Nanobody mutations at the surface of DsrE

The starting design was a 125-residue nanobody that had no reliably modelled position on its target, the bacterial sulfur reduction protein DsrE. All structures and binding outcomes here came from computation, not experiment.

Target sequence: MKIGIIRNPNEPETVWNAFRFGVTSLLMEHEVKVFLLGKGVESESIQDKKFNVQEQIGLFVEHKGQIFAC

Starting nanobody: QVQLVESGGGSVQAGGSLRLSCAASGYISSLKTVGWFRQAPGKEREGVAALWEEYDATYYADSVKGRFTVSLDNAKNTVYLQMNSLKPEDTALYYCAASDRVLLIRRLARLADYWGQGTQVTVSA

This is the structural model for those sequences.
Amino acid sequence: MKIGIIRNPNEPETVWNAFRFGVTSLLMEHEVKVFLLGKGVESESIQDKKFNVQEQIGLFVEHKGQIFAC
Amino acid sequence: QVQLVESGGGSVQAGGSLRLSCAASGYISSLKTVGWFRQAPGKEREGVAALWEEYDATYYADSVKGRFTVSLDNAKNTVYLQMNSLKPEDTALYYCAASDRVLLIRRLARLADYWGQGTQVTVSA
């Protein structure tokens, strides 16, 4: 299975959920591609104590998830 | 550290059901990945099912999808593998394994921090 898109805005909870869904899909051995559009390209710089976006992106990449910035 | 002990194996006729248990003892702060593996005589060990509670996610090998269900009872520190509609091809030694890391089942096979000793499942035709 191939997934999915992150666009604007770079809101912490929304990005966190997107990458958690990506990690879940990778754990189930699906192929996952994430496309960052608009302000979504700032996703890797998000700092939020409640929604640890960087942790989820790290796990995503560790499990061979692909990230594309447009 | 954590010790894993499997139980619930046995002999059953094809079409029957068994429920395997993997009880964890010792200090468990958090197991991030728990998986079930099996090894039939003359074959390599294969991943059967995995569970990641934090992600509310499960994995099943294609050969067992729809027949096996993995679940967790936190109060008992026990992971279950419910095996329904058993086939002779399911005959194997079944192991549980776990890691403090979030791992794919294939990587858990290599990197698991904890393994059980295995419980035999035999399915007769």

Residues are numbered sequentially along each chain, not by an antibody scheme. Every mutation was made in the nanobody's binding loops, CDR1 to CDR3, and each candidate was built on and compared with the running best.

Changing lysine 32 to arginine in CDR1 was predicted to strengthen binding. The nanobody now took up a defined position, with Arg32 forming a salt bridge to the target's Glu55. Both side chains are positive, but arginine's longer reach and broad charged tip may pair better with this glutamate. This candidate became the running best.

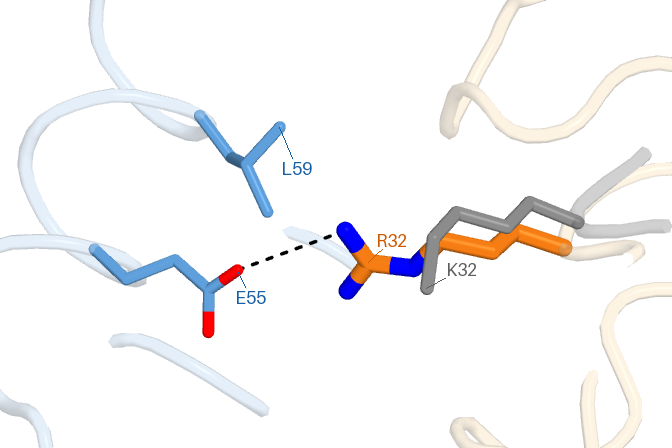
Lysine 32 to arginine near the target's Glu55 and Leu59, with the old side chain in gray, the new in orange and target residues in blue. Dashes in these pictures mark polar contacts in a single prediction; the text goes by what most predictions agree on, which may be fewer bonds.

Serine 99 to alanine in CDR3 left predicted binding about the same. Neither residue made lasting contact with the target, and Ser99 stayed.

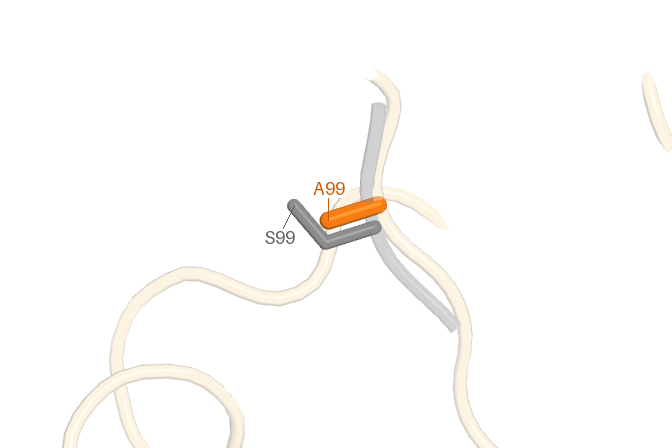
Serine 99 to alanine, with no target residue near enough to draw.

With arginine 32 changed to aspartate, the nanobody was expected to be a weaker binder. A short, negative side chain replaced the partner of the target's Glu55, probably trading attraction for repulsion, and the complex became uncertain. Arg32 was kept.

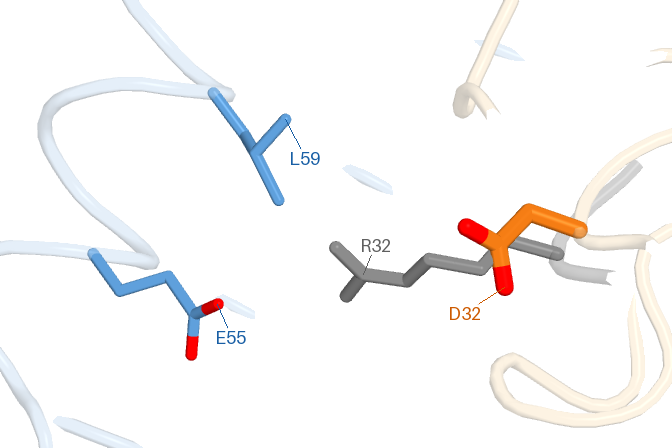
Arginine 32 to aspartate beside the target's Glu55 and Leu59.

The next candidate combined tyrosine 55 to arginine and tyrosine 59 to leucine in CDR2 with arginine 101 to tyrosine and isoleucine 105 to leucine in CDR3, and its predicted binding was essentially unchanged. Tyr55 had rested against the target's Arg20, Val23, Leu27 and Gln56. Arg55 kept a hydrogen bond to Gln56 and added one to the Arg20 backbone, but lost Leu27 and brought like charges together. The salt bridges from the nanobody's Arg101, Arg106 and Arg107 disappeared, while its Leu59 and Trp52 gained packing on the target's Met28. Gains may have offset losses, and none of the mutations was adopted.

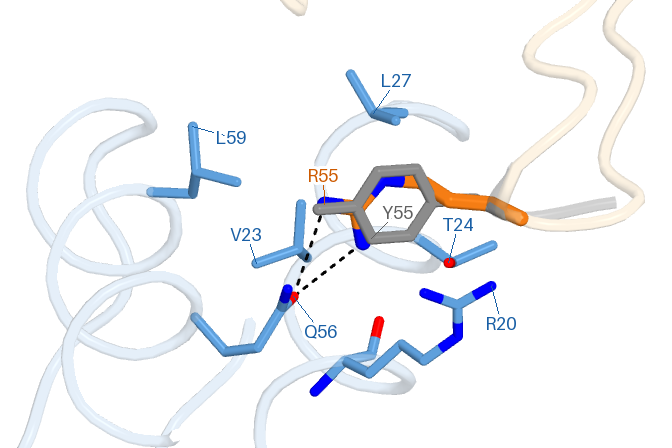
Tyrosine 55 to arginine among the target's Arg20, Val23, Thr24, Leu27, Gln56 and Leu59.

Together, glutamate 54 to arginine, alanine 57 to leucine, tyrosine 59 to histidine and arginine 107 to proline were predicted to weaken binding greatly. No dependable complex emerged, and the set was dropped. Position 54 had held the target's Arg20 through its backbone, so an arginine there risked repulsion, while proline could not replace Arg107's salt bridge to the target's Glu62. No single cause could be separated out.

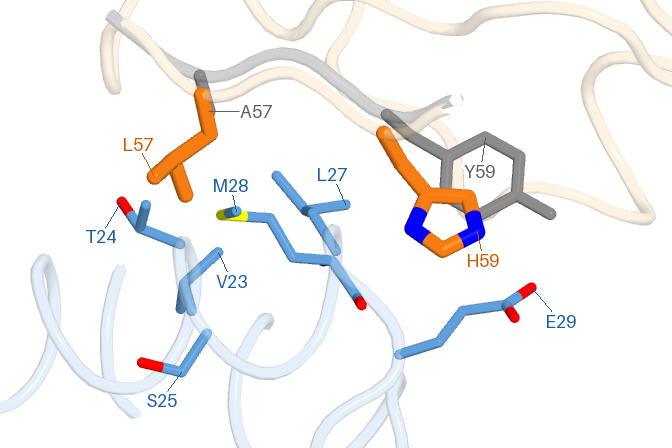
Alanine 57 to leucine and tyrosine 59 to histidine, laid onto the earlier pose near the target's Thr24, Met28 and Glu29.

Leucine 104 to asparagine in CDR3 gave what was expected to be a much stronger binder. Like leucine, Asn104 lay against the target's Leu27 and His63, but its backbone also hydrogen-bonded to His63, which lost its bond to the nanobody's Val102. Arg107 gained packing on the target's Glu62. A small polar residue may have let the loop settle better, though these modest shifts did not fully explain the size of the gain. This became the running best.

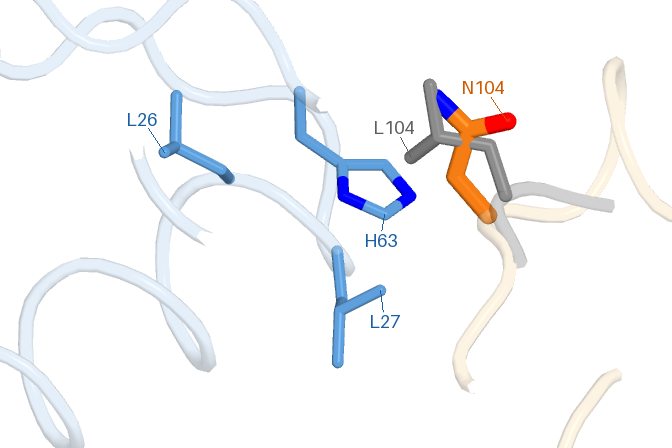
Leucine 104 to asparagine beside the target's Leu26, Leu27 and His63.

A candidate carrying arginine 32 to phenylalanine, glutamate 54 to asparagine, arginine 106 to asparagine and arginine 107 to lysine was expected to be a far weaker binder. Asn54 preserved the backbone bond to the target's Arg20, and Lys107 still paired with Glu62. However, neutral Phe32 and Asn106 gave up the salt bridges to the target's Glu55 and Glu29, a plausible source of the decline. The set was discarded.

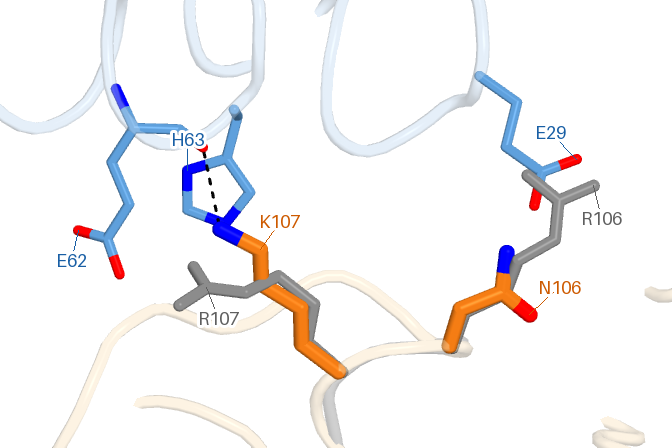
Arginine 107 to lysine and arginine 106 to asparagine near the target's Glu29, Glu62 and His63.

Glutamate 54 to aspartate made no real difference to predicted binding. The hydrogen bond to the target's Arg20 came from the backbone and survived the shorter side chain. Glu54 remained.

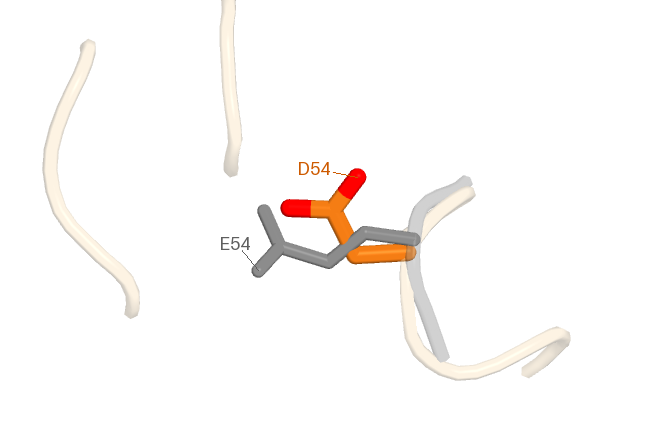
Glutamate 54 to aspartate, with no target residue drawn.

Tyrosine 59 to histidine, asparagine 104 to proline, arginine 106 to leucine and arginine 107 to valine were jointly predicted to weaken binding sharply. The nanobody's residue 59 shifted from the target's Glu29 to Met28. Pro104 kept its packing but lost the backbone bond to His63, which returned to Val102. Hydrophobic Leu106 and Val107 could not form salt bridges with the target's Glu29 and Glu62, and new packing on its Thr24 apparently did not compensate. The running best stood.

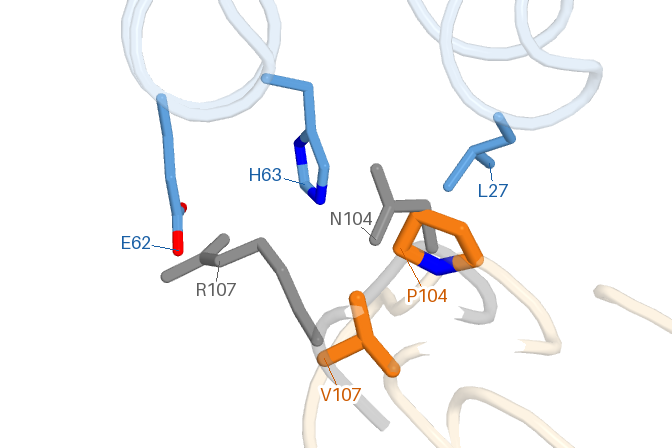
Asparagine 104 to proline and arginine 107 to valine near the target's Leu27, Glu62 and His63.

Predicted binding held level when aspartate 100 was changed to lysine. This CDR3 position had no persistent target contact with either charge, and the candidate was set aside.

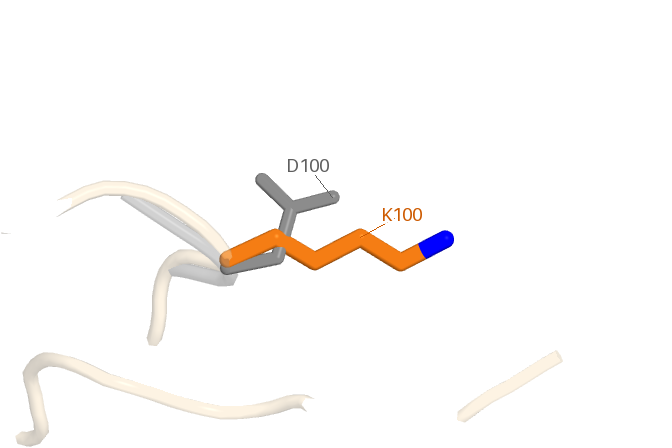
Aspartate 100 to lysine, with no target residue within drawing range.

Combining tryptophan 52 to phenylalanine, arginine 101 to threonine, asparagine 104 to valine and arginine 106 to leucine produced a much weaker predicted binder. The mutations shrank the ring that had covered the target's Leu27, replaced a neighbour of its His63 and removed charged partners for its Glu62 and Glu29. The complex could not be modelled reliably, so their separate effects were unknown. None was retained.

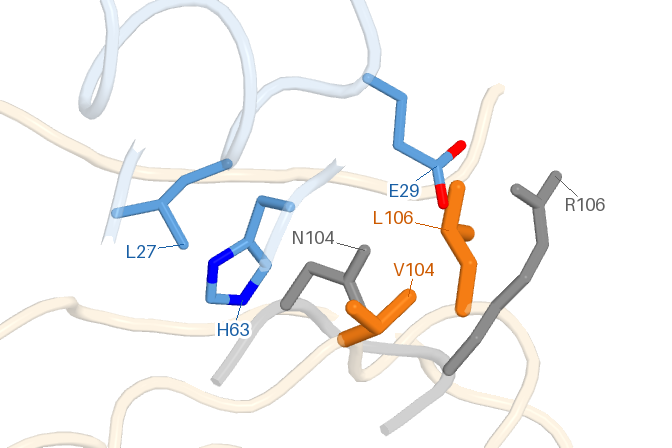
Asparagine 104 to valine and arginine 106 to leucine, overlaid on the earlier pose by the target's Leu27, Glu29 and His63.

Isoleucine 28 to valine, glutamate 53 to proline, aspartate 100 to lysine and isoleucine 105 to leucine were together predicted to strengthen binding. None of the new residues held a steady target contact, and of the old ones only Ile105 had grazed the target, at Glu29. Elsewhere, the nanobody's Tyr55 gained packing on Thr24, Tyr59 hydrogen-bonded to Glu29, and Val102 took over the His63 backbone bond as Asn104 moved off that residue. The effect was probably indirect, through loop shape, and no one mutation could be credited. All four entered the running best.

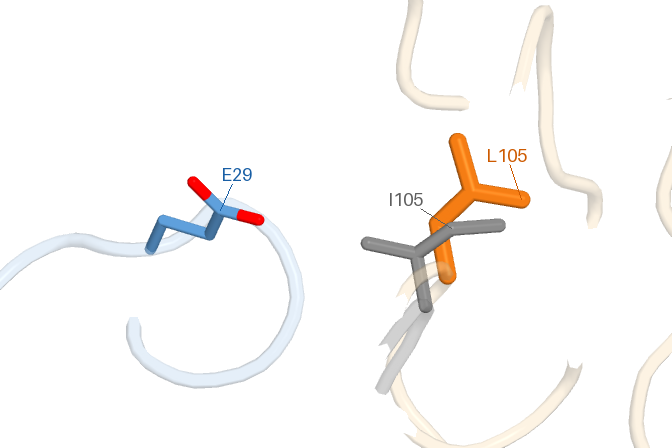
Isoleucine 105 to leucine near the target's Glu29.

The candidate with glutamate 54 to aspartate, valine 102 to phenylalanine, arginine 106 to lysine and arginine 107 to aspartate was expected to be a weaker binder. Asp54 and Phe102 kept their predecessors' contacts. Lys106 touched the target's Glu29 without a salt bridge, and Asp107, now sharing the charge of Glu62, lost its hold on the target. The nanobody's Arg32 salt bridge and Tyr59 hydrogen bond also went, suggesting a wider loosening. It was not carried forward.

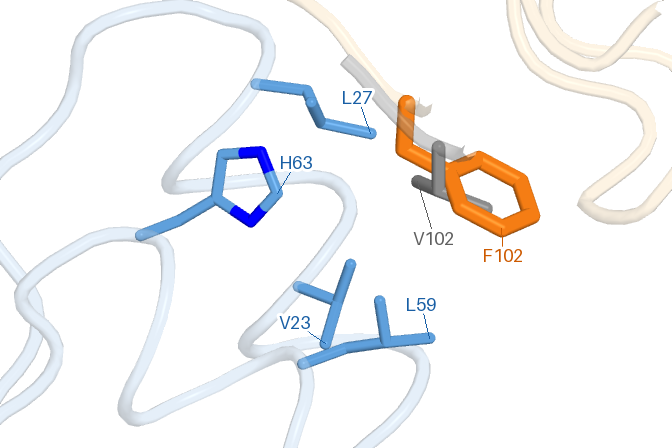
Valine 102 to phenylalanine among the target's Val23, Leu27, Leu59 and His63.

Glutamate 54 to valine, tyrosine 55 to isoleucine, valine 102 to phenylalanine and arginine 107 to tyrosine were predicted to weaken binding severely. Isoleucine lacked the ring and hydroxyl with which Tyr55 had covered the target's helical surface and bonded to Gln56, and Tyr107 offered Glu62 no positive charge. Either loss could have contributed to the absence of a settled complex. The running best was unchanged.

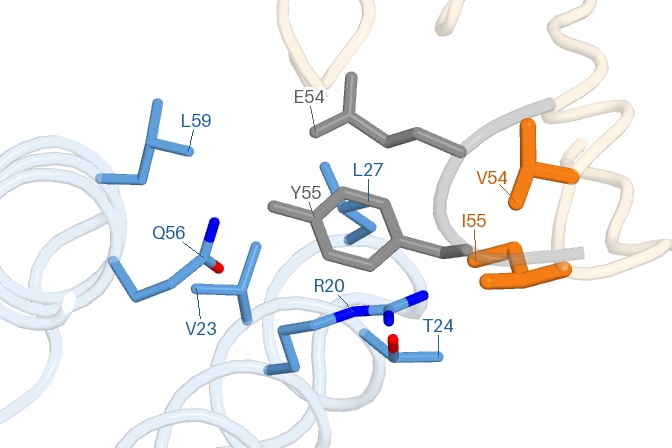
Tyrosine 55 to isoleucine and glutamate 54 to valine near the target's Arg20, Val23, Leu27 and Gln56.

A far weaker binder was also expected from arginine 32 to tyrosine, glutamate 54 to serine, tyrosine 55 to glutamate and leucine 103 to valine. The nanobody again had no reliable placement. Leu103 had only brushed the target, so likelier causes were the missing partner for the target's Glu55 and a negative charge facing its greasy Val23 and Leu27. These mutations were dropped.

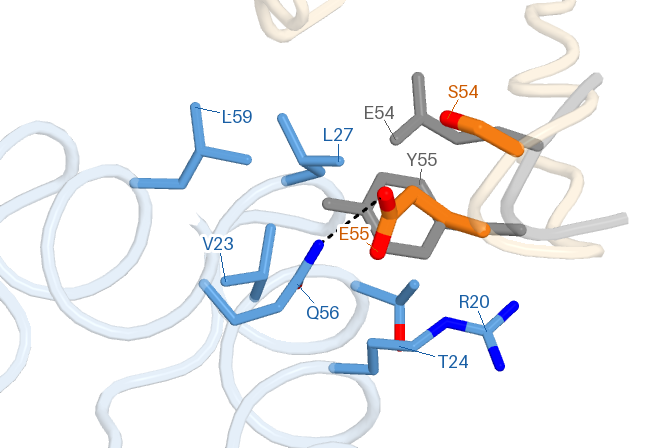
Tyrosine 55 to glutamate and glutamate 54 to serine near the target's Arg20, Val23, Leu27 and Gln56.

On its own, arginine 32 to serine was predicted to weaken binding greatly. Short, neutral Ser32 made no lasting contact with the target's Glu55, and the nanobody's Tyr55 slipped off Leu27. This suggested that the salt bridge also steadied packing elsewhere, and Arg32 stayed.

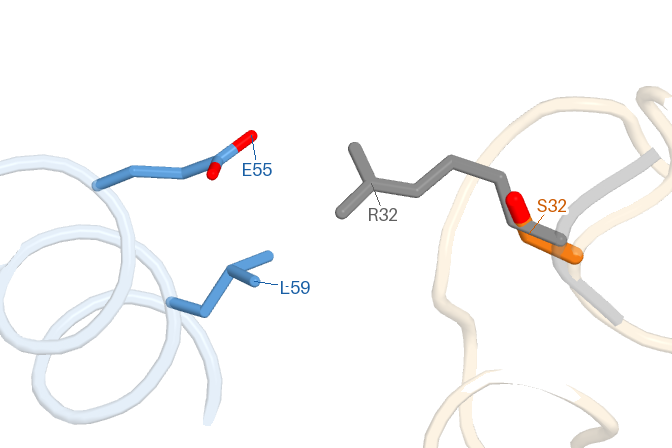
Arginine 32 to serine beside the target's Glu55 and Leu59.

The best design overall carried Val28, Arg32, Pro53, Lys100, Asn104 and Leu105. It had a confidently modelled interface and was expected to be a much stronger binder than the start.

Final nanobody: QVQLVESGGGSVQAGGSLRLSCAASGYVSSLRTVGWFRQAPGKEREGVAALWPEYDATYYADSVKGRFTVSLDNAKNTVYLQMNSLKPEDTALYYCAASKRVLNLRRLARLADYWGQGTQVTVSA

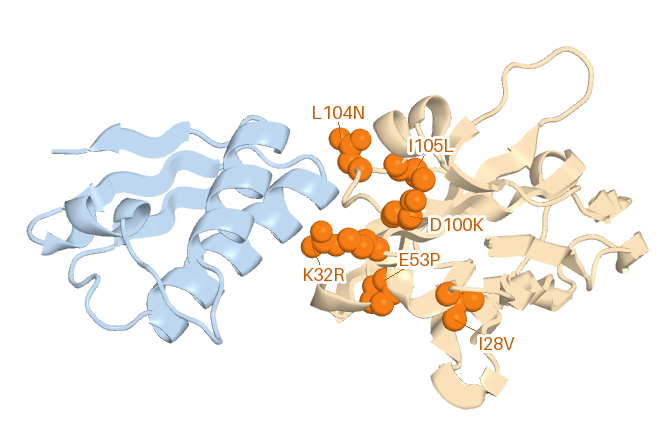
The final complex, with the target in pale blue, the nanobody in pale orange and side chains that differ from the start as orange spheres.

The predictions favored a binder that covered the target's helical patch around Val23, Leu27 and Leu59 and paired with the surrounding glutamates. On the nanobody, Trp52, Tyr55 and Val102 supplied aromatic or hydrophobic packing, Tyr55 and Tyr59 hydrogen-bonded to Gln56 and Glu29, and the backbones of residues 54 and 102 held Arg20 and His63. The clearest preferences were arginine at 32, facing Glu55, and asparagine over leucine at 104. Arginines at 101 and 107 met Glu62, and another at 106 met Glu29, although their value was tested only in combinations and one early candidate lost these bridges without predicted cost. Positions 99 and 100 tolerated the changes tried, as did 54 when it stayed acidic. The predictions argued against replacing Arg32, placing acidic residues opposite the target's glutamates, or removing the Arg106 and Arg107 side chains together.